The starting design was a 94-residue minibinder set against an L,D-TPase catalytic domain-containing protein from Methylacidiphilum, possibly one domain of a longer chain. Its first helix, the loop after it and the face of its sheet lay against a target helix, while its fourth strand ran alongside a target strand. No binding was measured, and every structure and outcome described here came from computational prediction.

Target sequence: MLQILLFLSSCLHFNISLKAISFDDFLDFFEKDNKNNYNKGVISVKVSLNNQALYVLEGNKVILASHVCTGKRDSTPTGYFKVLDKQMHKRSSSYGFWVKEGKYIPSDVSGCPGPGWRYVGYPMPYAVEFSPGYYIHQGYVWPVPRSHGCIRLEWKEAERFYKLVDRGTPISIKKTQPEDKKVGKRLKQPKSYKKPDPSPFLLVSERAFNPY

Starting design: MSDDDFDDEFEDSADEVLEKLRSRPSLRERVENGARVYRKPGNPNILLLLPRDTDDPDEKFIVFILSGEGEFLRSKFFPDRESAEAFVRRQLSR

The predicted pose of the binder on its target:
């Protein structure tokens, strides 16, 4: 009896520490965001569609700023969001390869060519889900919006972003952000998009998740 | 389908979320100026429509989507109340 109660107590304690973000907690952030004045020690994320930029703030201090590539044709949603989940080695179900015996057929997960083929999704390193089916993850950052709604960061910035955010971290996605006129003016456009695409052989392997 | 009364869903499901907004001085005026809370039996979500103080004509209103337990899930901006309310109706019909 005592051992069972202690074990259940430990399980309940552990489950309570896997906290849900209450609406009151979000309203605290929403009020601070309306004033552009945030609580010290609170991590938050801002995305500017017009500047194609992402900012991570601790309180009022920008601790990461980077150009991003967002969805073409306004396909990246605007509004307030939160980090829903994180996966360091995520693969897409919408874009990838069917693979059999050294052959690669580009397709989505539903396009199996026949028996013996296996699906390997396109890599999405450092994936952070902020709305169902929408991610911030590593990808080539073009100077214009090109994705289907996801937000791409270069390798170093994607890794830093991934380490800075946790479940519940608030995210605002707007046409403009106050930071655009300050640190956002000094961002330099990445050049990786000029490189050739990686081979399908690399993309279907675990090495696709390690730039080094 | 015809048994669902949209007006009943507005009143019965609204009180607790609106009270949270009213308890916050910075948001109280927005409640009085047209915030609305929506819920439909059988739908897992609570929706909150709120006007925004912004110069952006495309972002004048926001709809928050909350879980049945009241947790914040996500939101969407709208240029006007009509489009925000149309979105709410579509979400509740699922």
């Amino acid at each position: 009896m005592l051992q069972i109660l202690l074990f259940l107590s430990s399980c309940l304690h552990f489950n309570i520490s896997l906290k849900a973000i209450s609406f009151d907690d979000f309203l605290d952030f929403f009020e601070k965001d309306n004033k552009n004045n945030y609580n010290k020690g609170v991590i938050s994320v801002k995305v500017s569609l017009n500047n194609q930029a992402l900012y991570v703030l601790e309180g009022n201090k920008v601790i990461l700023a980077s150009h991003v590539c967002t969805g073409k044709r306004d396909s990246t949603p605007t509004g307030y969001f939160k980090v829903l989940d994180k996966q360091m080695h995520k693969r897409s179900s919408s874009y990838g390869f069917w693979v059999k015996e050294g052959k690669y057929i580009p397709s989505d997960v539903s396009g199996c060519p026949g028996p013996g083929w296996r699906y390997v999704g396109y890599p999405m390193p450092y994936a952070v889900e902020f709305s169902p089916g929408y991610y911030i993850h590593q990808g080539y950052v073009w100077p214009v919006p090109r994705s289907h709604g996801c937000i791409r960061l270069e390798w170093k910035e994607a890794e830093r972003f991934y380490k800075l955010v946790d479940r519940g971290t608030p995210i605002s996605i707007k046409k403009t952000q106050p930071e655009d006129k300050k640190v956002g003016k000094r961002l330099k456009q990445p050049k990786s998009y000029k490189k050739p695409d990686p081979s399908p052989f690399l993309l279907v392997s675990e090495r696709a998740f390690n730039p080094y | 389908m015809s048994d669902d009364d949209f007006d009943d869903e507005f009143e019965d499901s609204a009180d607790e979320v609106l009270e949270k907004l009213r308890s916050r001085p910075s948001l109280r005026e927005r409640v009085e100026n047209g915030a609305r809370v929506y819920r439909k039996p059988g739908n897992p979500n609570i929706l909150l429509l709120l006007p925004r103080d912004t110069d952006d004509p495309d972002e004048k209103f926001i709809v928050f989507i909350l879980s049945g337990e009241g947790e914040f899930l996500r939101s969407k901006f709208f240029p006007d109340r009509e489009s925000a309310e149309a979105f709410v109706r579509r979400q509740l019909s699922r």

On the target helix, Phe23, Phe26, Leu27 and Phe30 met the binder's Val17, Leu21, Leu27, Leu48, Phe64, Leu66 and Phe72. The acidic Asp24, Asp28 and Glu31 of that helix faced the binder's Lys20, Arg24 and Ser26. Binder residues 72 to 77 followed the target stretch from Thr78 to Lys82, and the binder's Asp58 and Glu59 reached the target's Lys175. Edits name binder residues, and each mutant was compared with its parent, the best design up to that point.

The predicted binding call for Leu66Phe/Phe77Trp was a large loss. Leu66, on the third strand, had rested against the target's Phe23, and Phe77, on the fourth, had covered the target's Thr78, Gly79, Tyr80 and Lys174. The mutant could not be placed on the target with confidence. Both edits added bulk at occupied sites, so crowding was plausible, but neither could be singled out.

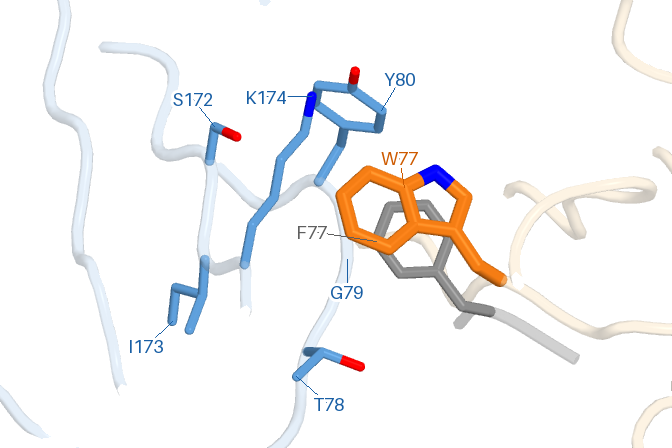
Phe77Trp beside the target's Thr78, Gly79, Tyr80 and Lys174, with the old side chain in gray, the new one in orange and target residues in blue. Each close-up shows one of several predicted models, with close polar atoms joined by dashes; only those that persist from model to model count as bonds in the text.

The binder bearing Arg24Glu/Glu59Met was predicted to fall far short of the parent. From the loop after the first helix, Arg24 had formed salt bridges with the target's Asp24, Asp28 and Glu31, hydrogen bonded to the Asp24 backbone and leaned on the target's Leu27. Glu59, in another loop, had hydrogen bonded to the backbone of the target's Lys175. No reliable binding mode emerged. Glutamate would bring negative charge to an acidic patch, and methionine lacks the carboxylate of Glu59, so either edit could have contributed.

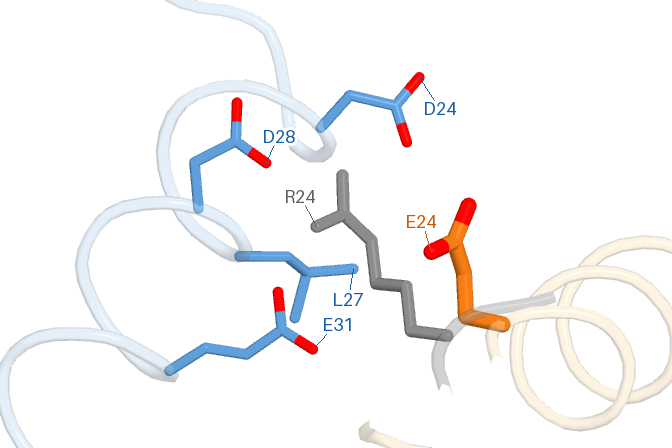
Arg24Glu, with the mutant laid onto the parent's pose, near the target's Asp24, Leu27, Asp28 and Glu31.

With Gly70Phe/Phe77Ser, predicted affinity for the target dropped sharply. The loop residue Gly70 had only grazed the target's Phe23, whereas Phe77 had lain across the target's Thr78 to Tyr80 and Lys174. The mutant's position on the target was uncertain. Serine could hardly cover the same surface as a ring, and phenylalanine would restrict the loop more than glycine, though the two effects could not be separated.

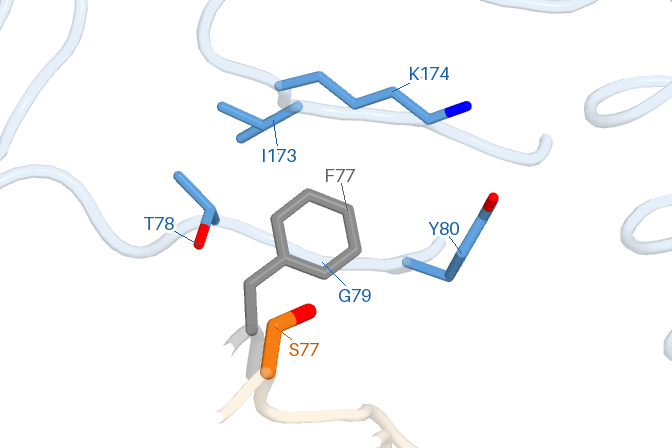
Phe77Ser next to the target's Thr78, Gly79, Tyr80, Ile173 and Lys174.

Phe72Ile/Leu73Gln went down as a major predicted regression from the parent. Phe72, in the loop leading into the fourth strand, had bridged the target's helix and strand, touching Phe26, Tyr80, Phe81 and Lys82 and hydrogen bonding to Lys82 through its backbone. Leu73 had only brushed the target's Lys82 and Leu84. The mutant found no dependable fit. Replacing the well-connected ring with a shorter, branched side chain was the likelier cause, although the glutamine may have played a part.

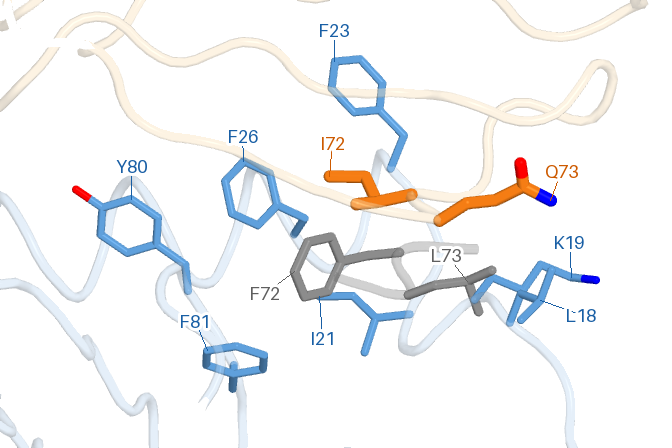
Phe72Ile/Leu73Gln among the target's Ile21, Phe23, Phe26, Tyr80 and Phe81.

Arg24Glu was looked at alone, and the prediction was greatly reduced binding. The arginine's salt bridges to the target's Asp24, Asp28 and Glu31 were no longer possible, and no convincing complex was modelled. The charge reversal was therefore enough to account for the earlier double mutant's result, probably by replacing attraction with repulsion. The effect of Glu59Met remained unknown.

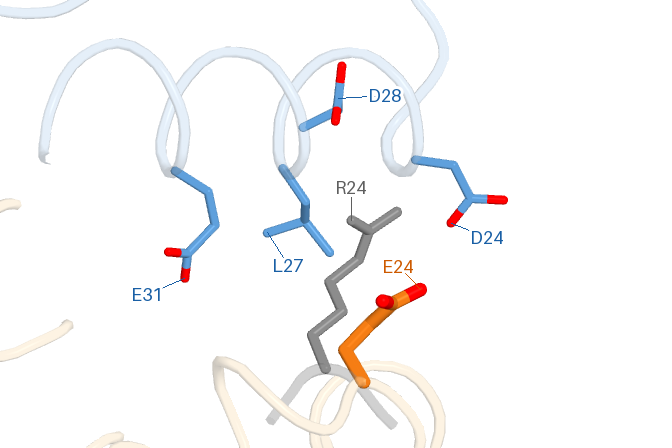
Arg24Glu facing the target's Asp24, Leu27, Asp28 and Glu31.

For Glu71Phe, the computed binding call was a heavy loss. Glu71, in the loop just ahead of Phe72, had rested on the target's Ala20, and the mutant had no well-defined place on the target. That modest contact did not explain so large a change. A rigid, hydrophobic ring may have suited this loop position poorly compared with a flexible, polar side chain.

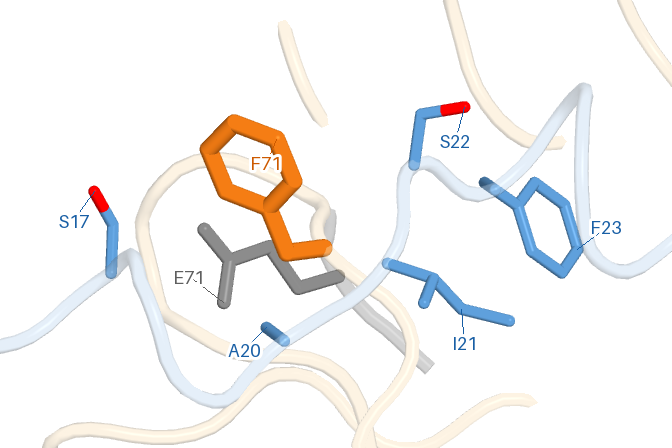
Glu71Phe near the target's Ala20, Ile21, Ser22 and Phe23.

The mutant carrying Arg74Leu underperformed the parent in the prediction. Arg74, on the fourth strand, had packed against the target's Phe81 and Pro132, and leucine kept the same partners, so the contacts alone did not account for the decline. Arginine's longer reach or its charged end, which can interact favorably with aromatic rings, may have offered something leucine could not.

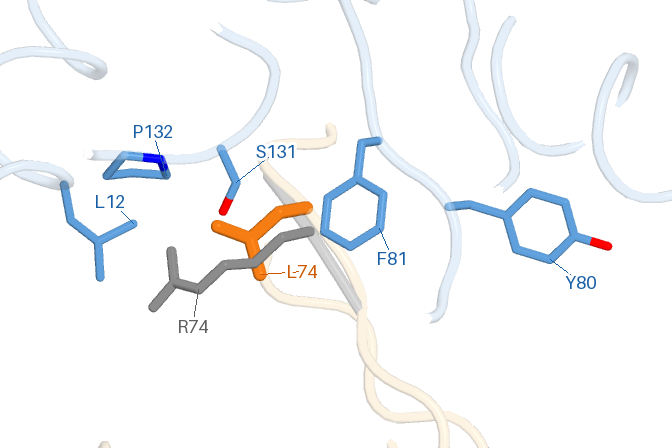
Arg74Leu beside the target's Tyr80, Phe81, Ser131 and Pro132.

As a result of Phe72Leu, predicted affinity fell. Leucine still reached the target's Phe26 but gave up the contacts with Tyr80, Phe81 and Lys82, including the backbone hydrogen bond. Further along, the binder's Arg74 left the target's Phe81, and Ser75 lost its backbone pairing with the target's Tyr80. The ring apparently helped hold the whole fourth strand in place, which a smaller hydrophobic group could not do.

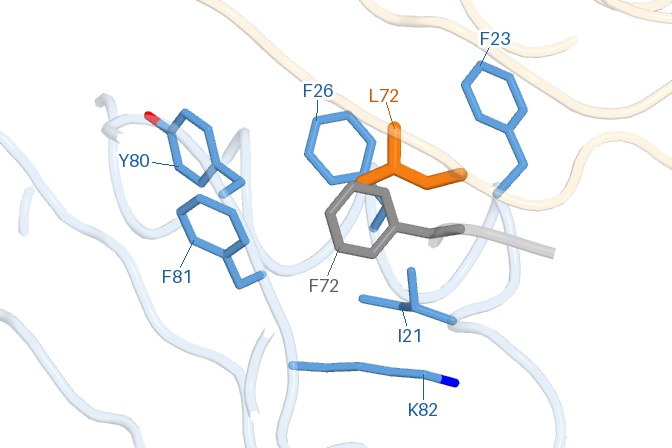
Phe72Leu among the target's Phe26, Tyr80, Phe81 and Lys82.

Ser75Gly went down as a predicted improvement on the parent. Ser75, on the fourth strand, had paired backbone to backbone with the target's Tyr80 and also hydrogen bonded to that backbone through its side chain. Glycine kept only the backbone pairing. Removing the side chain may have let the strands settle together more comfortably, outweighing the lost hydroxyl. This mutant became the parent, and in its model the backbones of the binder's Gly70 and Phe72 also hydrogen bonded to those of the target's Phe23 and Ile21, respectively.

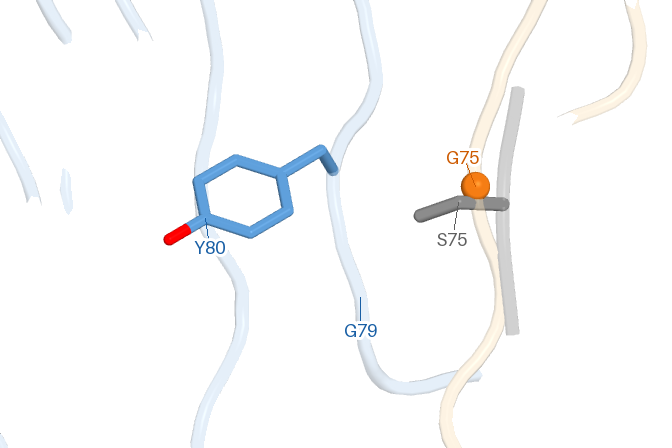
Ser75Gly alongside the target's Gly79 and Tyr80.

Glu71Lys was examined, and the prediction was essentially unchanged binding. The contact with the target's Ala20 gave way to glancing ones with Ile21, Ser22 and Phe23, while the binder's Phe72 picked up packing against the target's Ile21. Since either charge was tolerated here and phenylalanine had not been, flexibility and polarity seemed to matter more than the sign of the charge. The edit was not carried forward.

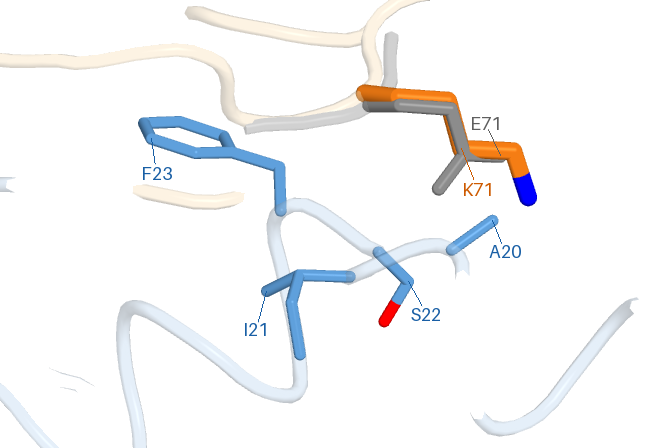
Glu71Lys near the target's Ala20, Ile21, Ser22 and Phe23.

The modelled binding call for Arg24Asp was a steep loss. Aspartate made only slight contact with the target's Leu27, and the salt bridges to Asp24, Asp28 and Glu31 disappeared. The binder also lost Lys20's packing on the target's Asp24, Ser26's hydrogen bond to Glu31 and Glu59's hydrogen bond to Lys175, although its own Leu27 now touched the target's Leu27. As with glutamate, an acid facing other acids was the probable cause, and the disturbance spread well beyond the edited site.

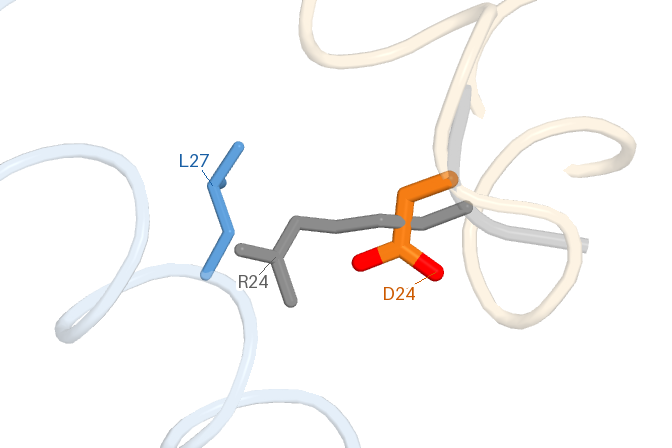
Arg24Asp near the target's Leu27, with the parent laid onto the mutant's pose.

The binder bearing Phe72Arg was predicted to perform far below the parent. Phe72 had sat among the target's Phe26, Tyr80, Phe81 and Lys82, with backbone hydrogen bonds to Ile21 and Lys82. With arginine there, the model gave no trustworthy arrangement of the two proteins. Arginine has length but lacks the broad nonpolar face of the ring, and its charge was probably unwelcome in a largely aromatic site beside a lysine.

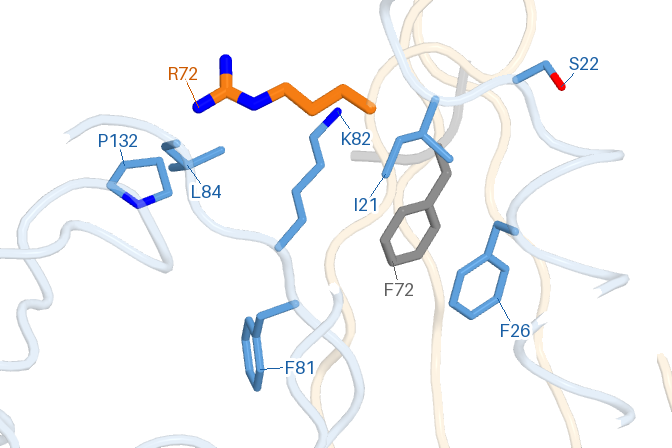
Phe72Arg, with the mutant laid onto the parent's pose, among the target's Ile21, Phe26, Phe81 and Lys82.

With Leu66Trp, computed affinity for the target declined. Tryptophan met the target's Phe23, just as leucine had, and the binder's Phe72 gained packing on the target's Ile21. However, the binder's Arg24 lost its salt bridge to the target's Asp24, and Arg74 lost contact with the target's Pro132. The larger side chain seemed to shift the binder without finding a new partner of its own, which also fitted the earlier double mutant containing Leu66Phe.

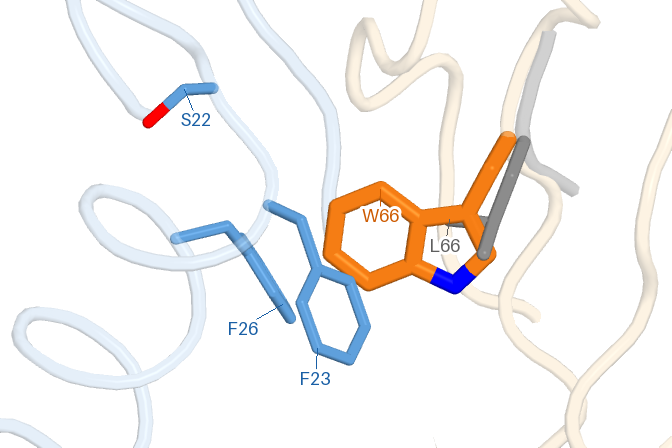
Leu66Trp beside the target's Ser22, Phe23 and Phe26.

Phe72Leu, this time on the parent carrying Gly75, registered as a severe predicted regression. Leucine touched the target's Phe26 and Phe29 but lost Tyr80, Phe81 and Lys82, along with the backbone bonds to Ile21 and Lys82. The interface rearranged, with the binder's Arg30 reaching the target's Phe30, Leu66 reaching Phe26 and Arg74 hydrogen bonding to the Thr78 backbone. Meanwhile the binder's Lys20 parted from the target's Asp24, and Arg74 from Pro132. The new contacts evidently did not replace a ring that tied the target's helix and strand to the same binder loop.

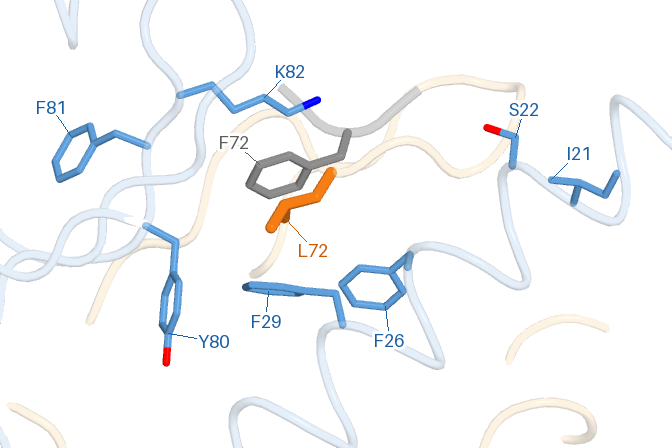
Phe72Leu among the target's Ile21, Phe26, Phe29, Tyr80, Phe81 and Lys82.

Arg52Leu/Gly70Tyr was looked at, and the prediction was enhanced binding. The loop residue Arg52 had placed a positive charge close to the target's Lys174, whereas leucine was neutral and lightly touched the target's Phe30. Tyr70 kept glycine's backbone hydrogen bond to the target's Phe23 and added no side-chain packing. The binder's Val17 and Leu50 lost contact with the target's Phe23 and Phe30, respectively. Relief of charge repulsion was a reasonable explanation, but neither edit was tested alone. The acceptance of a ring at position 70 also suggested that Phe77Ser had been the more damaging half of Gly70Phe/Phe77Ser. Both new edits were kept.

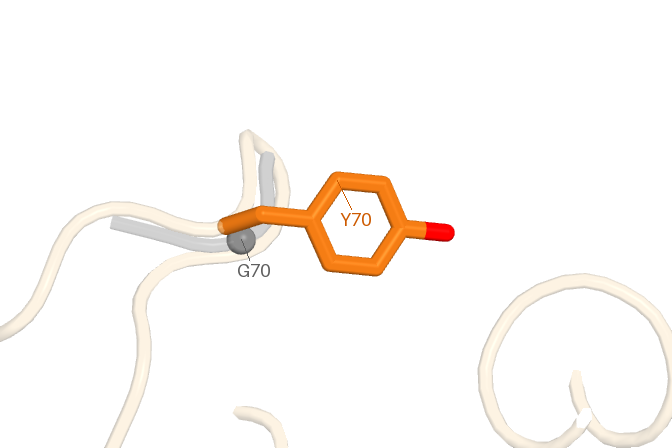
Gly70Tyr, with no target residue close enough to be drawn.

The best design overall was thus Arg52Leu/Gly70Tyr/Ser75Gly. It had a confidently modelled interface and was predicted to bind far better than the starting design.

Final design: MSDDDFDDEFEDSADEVLEKLRSRPSLRERVENGARVYRKPGNPNILLLLPLDTDDPDEKFIVFILSGEYEFLRGKFFPDRESAEAFVRRQLSR

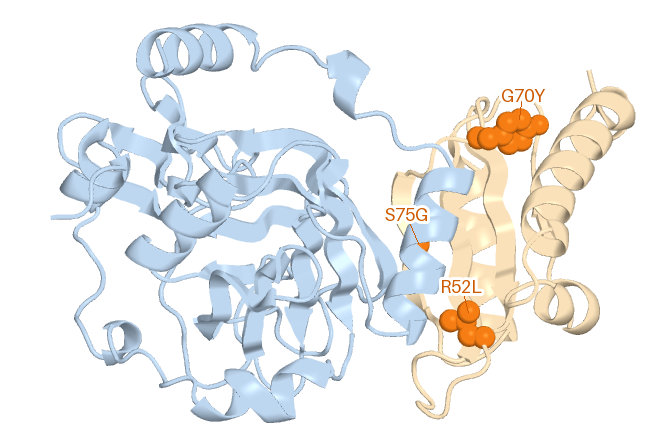
The whole final complex, with the target in pale blue, the binder in pale orange and the side chains that differ from the start as orange spheres.

The predictions favored a binder that gripped the target's helix and strand together. The clearest requirements were Arg24, supplying a long, positive side chain to the target's Asp24, Asp28 and Glu31, and Phe72, supplying a ring among the target's Phe26, Tyr80, Phe81 and Lys82. Along the fourth strand they favored arginine over leucine at 74 and glycine over serine at 75, with the backbone paired to the target's Tyr80. Phenylalanine looked the safest choice at 77, though it was only changed in double mutants. Leucine at 66 suited the target's Phe23, within a hydrophobic face that also included the binder's Leu21, Leu48 and Phe64, and position 71 accepted a flexible residue of either charge.

Near the target's Lys174 and Lys175, the best model had a neutral residue at 52, adopted together with Tyr70, and acidic residues at 56, 58 and 59. The predictions argued against acids at 24, smaller aliphatic or charged replacements at 72, extra bulk at 66 and phenylalanine at 71.